Recognizing a Mixed Aromatic and Charged Surface on a Helicase Domain

A surface that sets exposed aromatic rings among charged side chains makes conflicting demands on a partner. The rings offer nonpolar area to bury, but any polar group buried along with them gives up its water and needs compensation. The N-terminal domain of a DnaB-like helicase from Caballeronia, the target here, poses this problem to a 70-residue helical minibinder.

Target sequence: MNFESDRFTQAEQRVLACLLQDTRALLRCPNLMPNDFRHGLHGSIFATIRALEKEGQPVNVPSVHAYLCKWWRLTDAGIAAYLQALGAIPVRPPREIGHFAAVMRNGKWT

Starting binder sequence: DAELERELRAFQRSSLAFARRILVGDLAYFKRQRRKQIAGKRSRRFVRRFNRFLDRDLDALAREMEAAAQ

Folding the sequences together gives this model.
């Protein structure tokens, strides 16, 4: 993985994993915003997923990576591998995304 | 000078094109990321003028996008 193994970072990764595996999970976290992510890369990935959904485009590792490169100008060599690793995290997208979203948001003020 | 103007206008144009593709609700996030991207990496004049563009032209874009969504 690429960040510290704290519970908030792990929750952010699992939200993104859910969305990479089933974008319909967005319906289960309607209040989540890119600014809720502590890590800028995660916020940009989330904003990318929302933009692709708005355009009616597929959401998967290749499409998210291409969007990050083209529009966010995020071209670091490890990003593609990181996205692949996120997509492989064992999660249950519609069942679990709400829990992970709550975990990542609850610690922002403390 | 002429180089600063050329770079500034190019960055403004690409930023506006990108802003049209994202959700209107995410424009605040977009503005924050662009400010971070140039902070400490560009001259004070560049940063000041680009931040003004973000505040003026993105407000106009937001109004356009909200009208189109109805």
């Amino acid at each position: 993985m690429n960040f510290e193994s704290d519970r908030f970072t792990q929750a952010e990764q699992r939200v993104l994993a859910c969305l990479l595996q089933d974008t319909r999970a967005l319906l289960r976290c309607p209040n989540l915003m890119p600014n809720d992510f502590r890590h800028g890369l995660h916020g940009s990935i989330f904003a990318t997923i929302r933009a692709l959904e708005k355009e009616g485009q597929p959401v998967n590792v290749p499409s998210v990576h291409a969007y990050l490169c083209k529009w966010w100008r995020l071209t670091d060599a490890g990003i593609a591998a990181y996205l692949q690793a996120l997509g492989a995290i064992p999660v249950r997208p519609p069942r679990e995304i709400g829990h992970f979203a709550a975990v990542m948001r609850n610690g922002k003020w403390t | 000078d002429a180089e600063l103007e050329r770079e500034l206008r190019a960055f403004q144009r690409s930023s506006l094109a990108f802003a049209r593709r994202i959700l209107v609700g995410d424009l605040a996030y977009f503005k924050r990321q662009r400010r971070k991207q140039i902070a400490g990496k560009r001259s004070r004049r560049f940063v000041r003028r680009f931040n003004r563009f973000l505040d003026r032209d993105l407000d106009a874009l937001a109004r356009e996008m909200e009208a189109a969504a109805q």

The structures described are predictions, and every verdict on binding comes from scoring their interfaces, with nothing measured.

The site is mostly helical. It includes the target's aromatic Y67, W71 and W72, a stretch of mostly small residues at P34, N35, G40, G43, S44 and A47, and the charged R50, K54, E55 and R73. In the starting binder, F18 on the first helix lies against all three aromatics, and R21 pairs with the target's E55. A loop carrying I22 and L23 passes the target's K54. On the binder's second helix, D26 pairs with the target's R50, while Y29, F30 and Q33 gather around its W72. Each mutant is compared with the baseline, the best design up to that point.

The first mutant combines A17E and Y29F, and it ranks higher than the start. On the binder's first helix, E17 lies against the target's W71, which alanine only grazed. On the second, F29 keeps most of the tyrosine's packing, against the target's P34, N35, G43, S44 and W72, but gives up the hydrogen bonds to G40 and S44. The binder's Q37 gains a hydrogen bond to the backbone of the target's W72, while its I22 loses one to K54. Better cover for W71 or the removal of a partly buried hydroxyl could account for the gain, and the two cannot be separated. Both mutations enter the baseline.

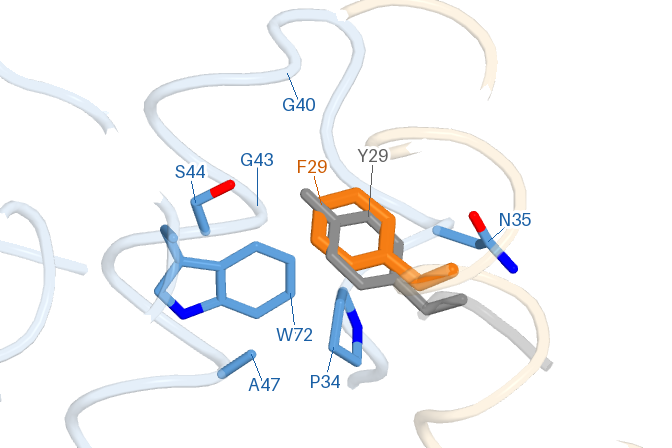
Y29F among the target's P34, N35, G40, G43, S44, A47 and W72, with the old side chain gray, the new one orange and target residues blue. Throughout, dashed lines are the polar contacts of just the one model drawn; the text counts only contacts that most of the models share.

F11L, on the binder's first helix, leaves the ranking essentially unchanged. Leucine rests against the target's R73, which phenylalanine scarcely reached, and the binder's R34 also settles against that arginine. The added contact brings no computed advantage, and F11 stays.

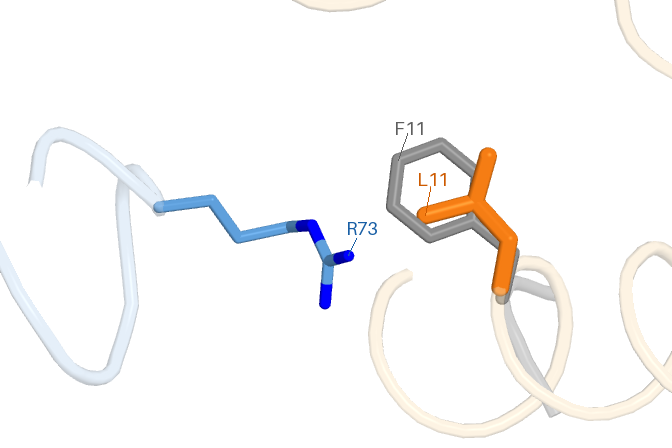
F11L beside the target's R73.

With L23F in the binder's loop, the design is a far poorer predicted binder. Leucine lies against the target's R50 and K54, whose long carbon chains can serve as a nonpolar surface. With phenylalanine, the binder has no reliable placement. A larger, rigid ring may fit poorly between those side chains.

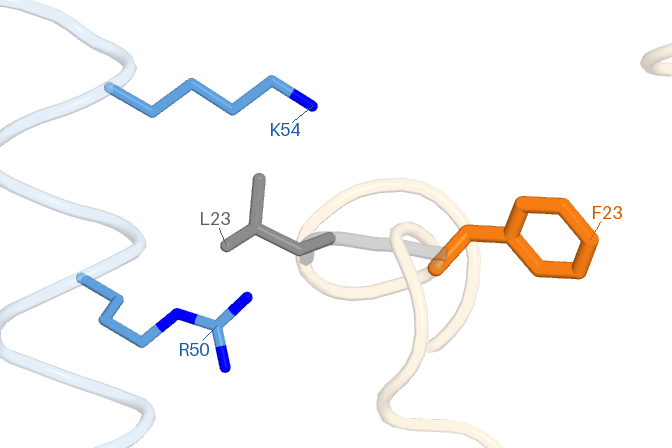
L23F with the target's R50 and K54.

Q33G is computed to be strongly unfavorable. The binder's glutamine helps cover the target's W72, and without it the complex cannot be modelled with confidence. Glycine removes that cover and also tends to destabilize helices, so either the interface or the second helix itself could be suffering.

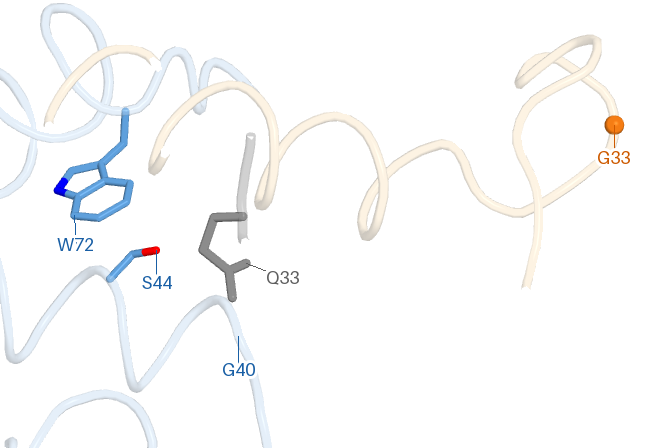
Q33G, overlaid on the baseline pose, near the target's G40, S44 and W72.

V47A, on the binder's third helix, ranks much lower. The valine has no consistent contact with the target, yet the mutant yields no dependable pose. Interface contacts do not explain this, although valine may support the binder's own fold.

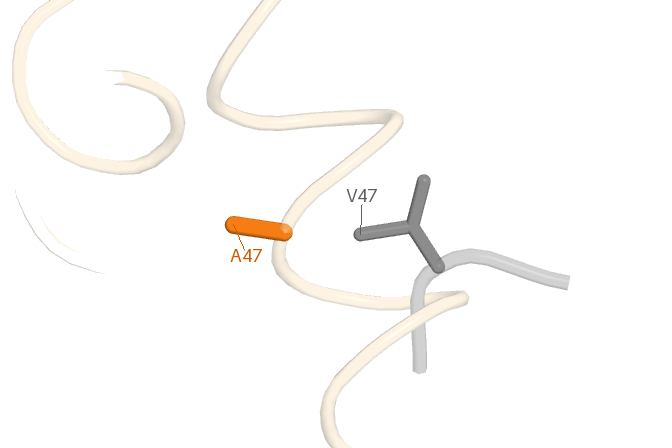
V47A, overlaid on the baseline pose, with no target residue close enough to be drawn.

F29E is expected to hurt badly. The binder's ring sits between the target's W72 and the stretch around P34 and G43, and the glutamate version finds no convincing fit. A carboxylate there would probably shed water without meeting a positive partner, while also forfeiting the ring's broad packing surface.

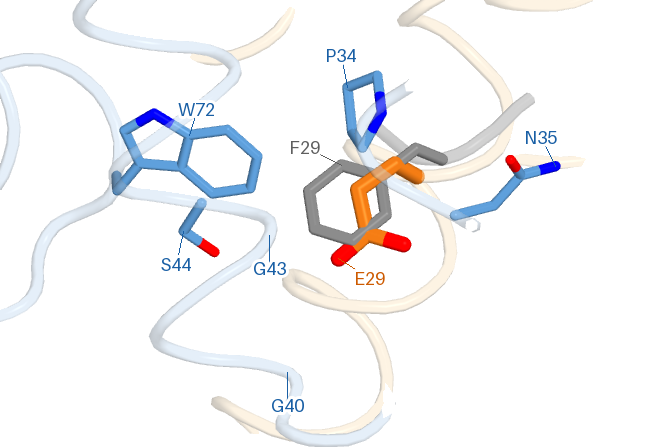
F29E among the target's P34, N35, G40, G43, S44 and W72.

R34N, on the binder's second helix, gives a better predicted binder. The arginine donated a hydrogen bond to the backbone of the target's W71, but it also held a positive charge close to the target's R73. Neutral asparagine hydrogen-bonds to R73 instead. The binder's S15 and the backbone of its F11 now bond to R73 as well, and I22 recovers its backbone bond to the target's K54. Relieving the repulsion apparently lets R73 settle among the binder's polar groups. N34 is carried forward.

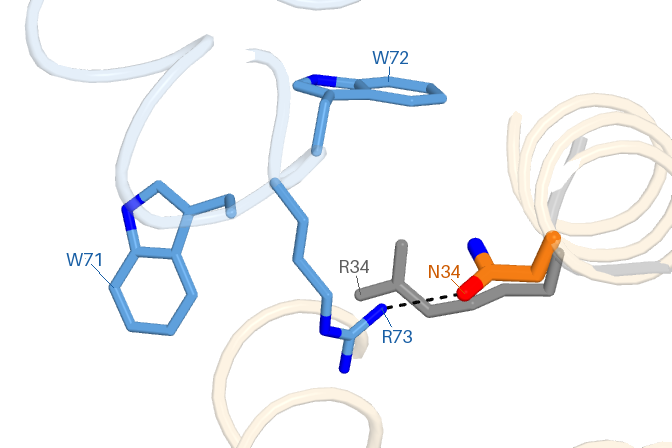
R34N with the target's W71, W72 and R73.

The pair F11M and F29I is far inferior by the score. In the baseline, the binder's F11 now both packs against the target's R73 and bonds to it through the backbone, while F29 fills its place beside the target's W72. The double mutant has no trustworthy pose. Branched isoleucine is a doubtful substitute for a flat ring, but either mutation could be responsible.

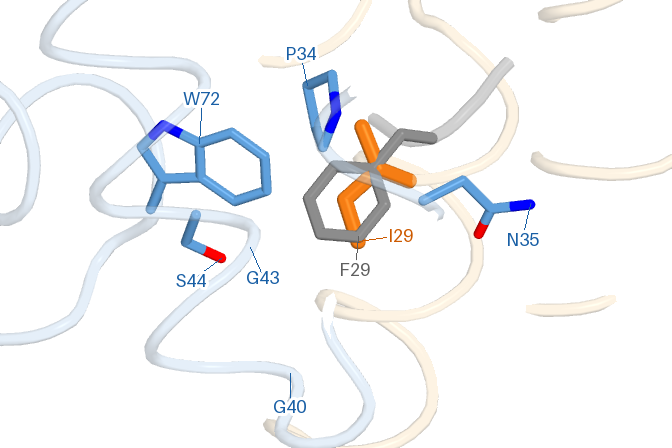
F29I among the target's P34, N35, G40, G43, S44 and W72.

R32Q makes no appreciable difference to the ranking. On the binder's second helix, the arginine's hydrogen bond to the target's N35 gives way to a glancing contact, and the binder's I22 trades packing on the target's W72 for A51. The bond to N35 seems dispensable, as exposed hydrogen bonds often are when water can replace them. The baseline keeps R32.

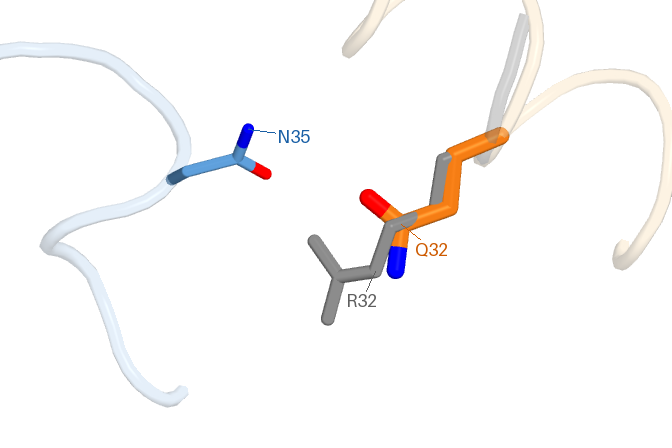
R32Q beside the target's N35.

Together, R21V and Q33F rank far lower. The binder's R21 reaches across the target's W71, hydrogen-bonds to Y67 and makes a backbone bond to K54. Valine is too short and nonpolar to reproduce the side-chain contacts, and phenylalanine at binder position 33 may crowd the target's W72. The prediction settles on no clear arrangement, leaving each mutation's share unknown.

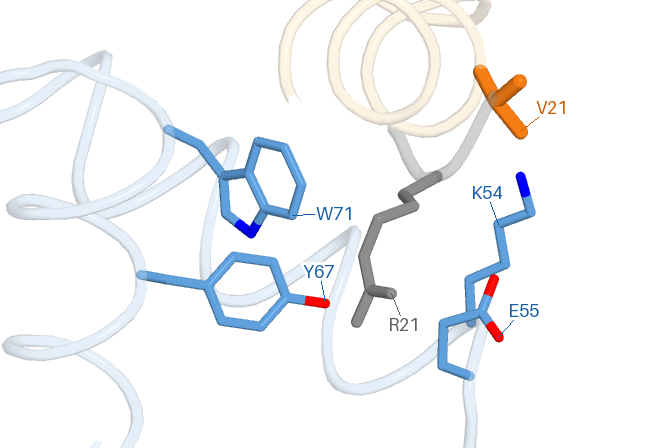
R21V, overlaid on the baseline pose, with the target's K54, E55, Y67 and W71.

F11V is computed to be unfavorable. Valine makes no lasting contact with the target, so both the packing and the backbone bond to its R73 disappear. The binder's Q37 also loses a bond to the backbone of R73, and its I22 leaves the target's W72. A short side chain seems unable to help hold the arginine in place.

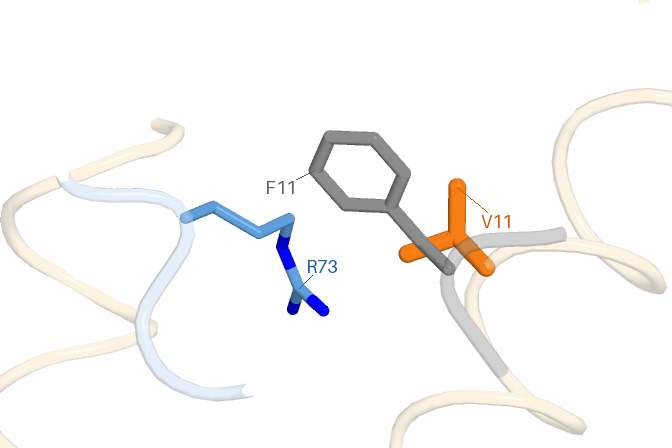
F11V near the target's R73.

F11Q produces a much poorer predicted binder. The phenylalanine's contacts with the target's R73 give way to an uncertain pose. Glutamine is longer than valine, so reach alone is unlikely to be enough. Since leucine was tolerated in an earlier baseline, binder position 11 appears to prefer nonpolar bulk, not necessarily aromatic.

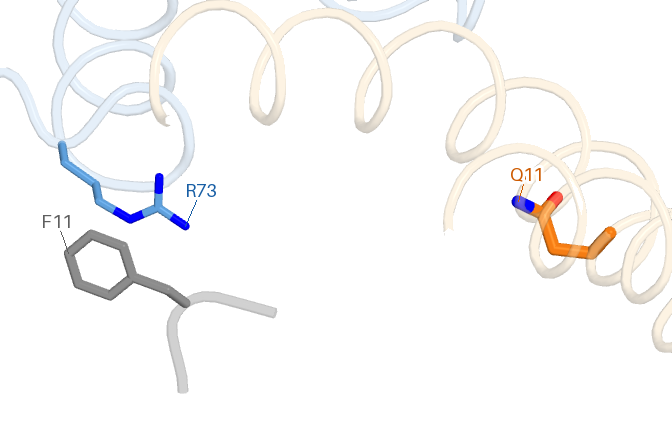
F11Q, overlaid on the baseline pose, near the target's R73.

The combination of L23D and Q33R is inferior by the score. Aspartate in the binder's loop only brushes the target's R50 and K54, forming no salt bridge despite the opposite charges. Arginine at binder position 33 keeps contact with the target's W72 and adds G40, while the binder's I22 slips off W72. Lost leucine packing is a plausible cause, though the arginine may contribute.

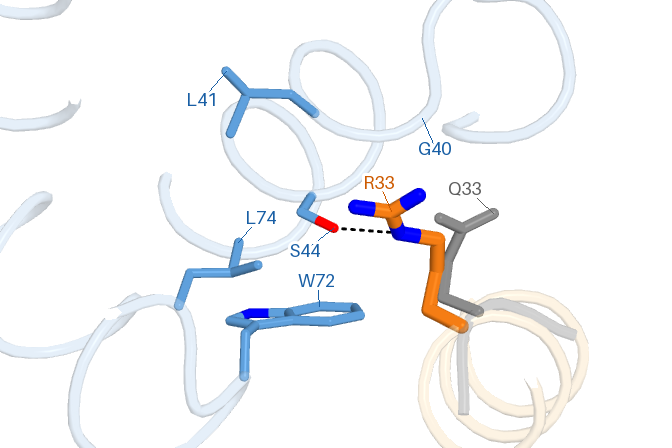
Q33R with the target's G40, L41, S44, W72 and L74.

S15D, on the binder's first helix, is expected to help. Serine's hydrogen bond to the target's R73 becomes a salt bridge. The binder's Q37 gains a hydrogen bond to the same arginine, while its S14 loses one. A carboxylate complements a guanidinium group in both charge and geometry, and placing it where a polar contact already exists probably demands little rearrangement. D15 joins the baseline.

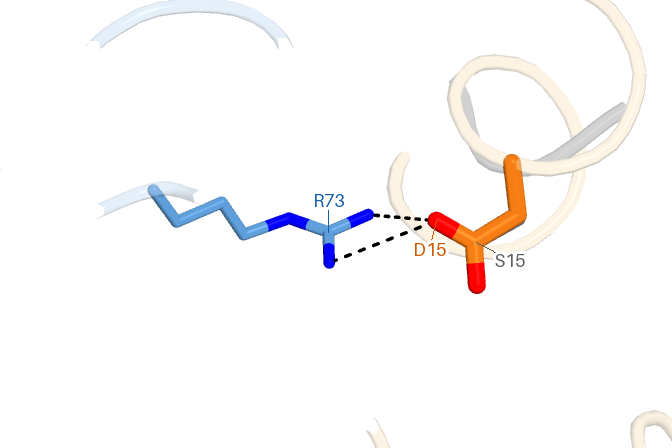
S15D beside the target's R73.

When F18I is paired with F29Q, the design ranks far lower. Both mutations remove binder rings that flank the target's W72, with F18 also spanning Y67 and W71. No well-defined complex emerges. The loss of so much aromatic packing is a likely reason, but the pair does not show what F18 is worth alone.

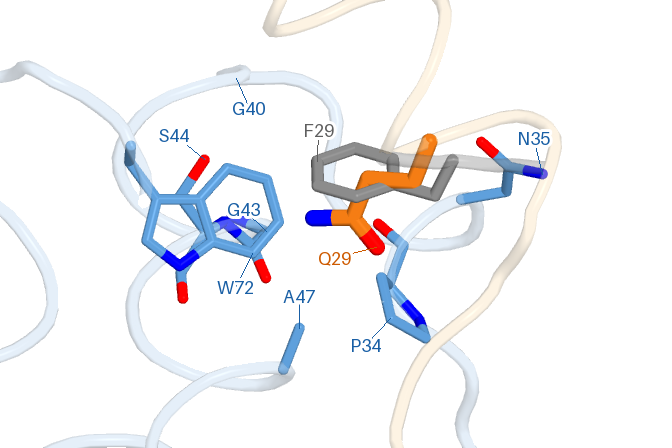
F29Q, overlaid on the baseline pose, among the target's P34, N35, G40, G43, S44, A47 and W72.

S14Q is computed to be highly unfavorable. The serine, on the binder's first helix, only skims the target's K70, W71 and R73. Glutamine engages all three, bonding to the K70 backbone and to R73 and lying against W71. However, the binder shifts: its R21 loses hydrogen bonds to the target's K54 and Y67, and its I22 leaves W72. The new local contacts seem to come at the expense of the wider fit.

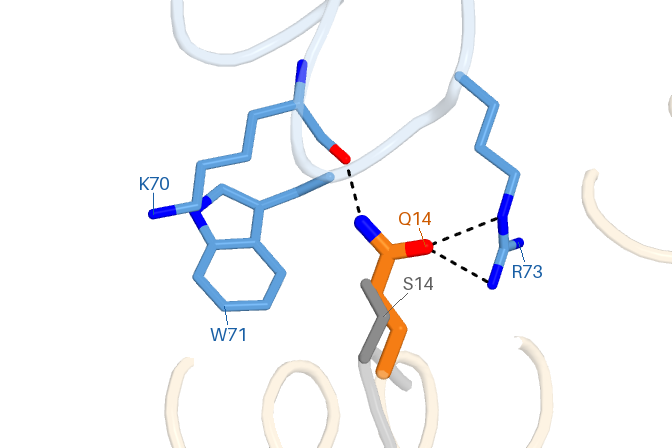
S14Q with the target's K70, W71 and R73.

F11M combined with R20H is a far poorer predicted binder. On the first helix, methionine replaces the ring against the target's R73, and histidine replaces an arginine that hardly meets the target's K54. The resulting pose is unreliable. Suspicion falls on position 11 because it makes more contact, but methionine has appeared there only alongside another mutation.

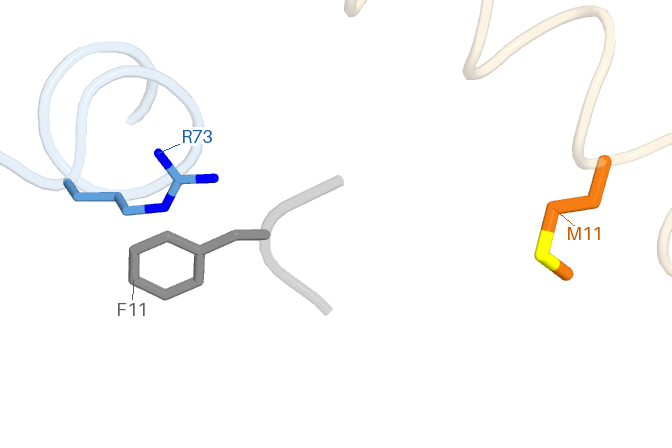
F11M, overlaid on the baseline pose, near the target's R73.

E17Q is expected to hurt severely. The binder's glutamate lies against the target's W71, and the nearly identical shape of glutamine fails to preserve a credible pose. That packing does not explain the result. The negative charge may matter, perhaps by stabilizing the arginine-rich binder or complementing the target's nearby basic residues.

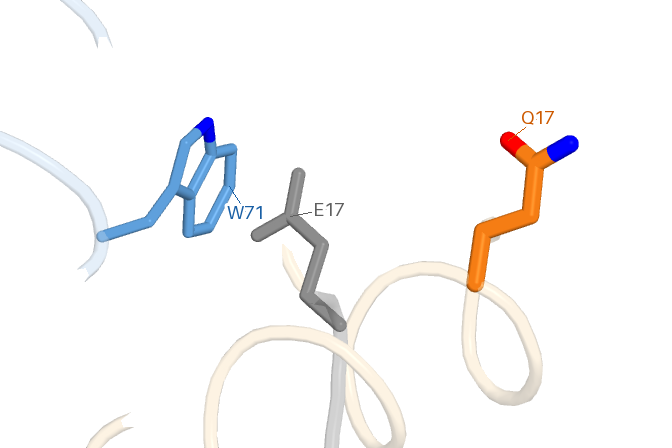
E17Q, overlaid on the baseline pose, beside the target's W71.

F29M with Q37K ranks much lower. Flexible methionine replaces the binder's ring beside the target's W72. Lysine replaces a second-helix glutamine that bonds to the backbone of the target's W72 and R73 and to the R73 side chain. The binder's position becomes uncertain. Poorer packing and renewed positive charge beside R73 are both reasonable explanations, and neither is isolated.

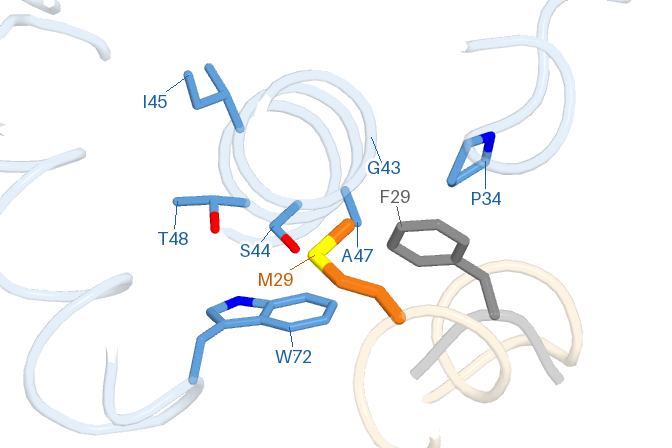
F29M, overlaid on the baseline pose, among the target's P34, G43, S44, I45, A47, T48 and W72.

The best design overall carries S15D, A17E, Y29F and R34N. It ranks far higher than the start, and its interface is predicted with confidence.

Final binder sequence: DAELERELRAFQRSDLEFARRILVGDLAFFKRQNRKQIAGKRSRRFVRRFNRFLDRDLDALAREMEAAAQ

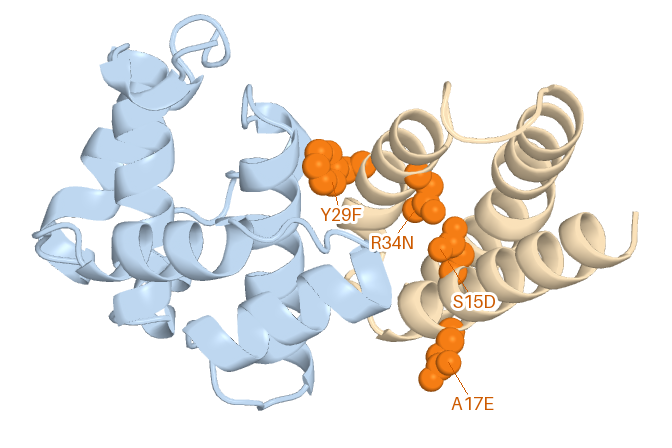
The whole final complex, with the target pale blue, the binder pale orange and the side chains that differ from the start as orange spheres.

The predictions favor a binder that covers the target's W71 and W72 and surrounds its R73 with complementary groups. Binder phenylalanines 18, 29 and 30 form the aromatic center, supported by Q33, with E17 against W71. Around R73, the favored set is a bulky nonpolar residue at binder position 11, aspartate at 15 and neutral amides at 34 and 37. On the other flank, the modelled interface uses the binder's R21 to reach the target's E55 and Y67, L23 to lie along R50 and K54, and D26 to pair with R50. F18, R21 and Q37 are changed only in pairs, and D26 and F30 not at all, so their individual importance is inferred from structure.

The same predictions argue against positive charge beside the target's R73. In the binder, they disfavor a carboxylate at 29, a short or polar side chain at 11, a ring at 23, glycine at 33, and glutamine at 14 or 17. They also favor keeping V47, even though it lies away from the interface.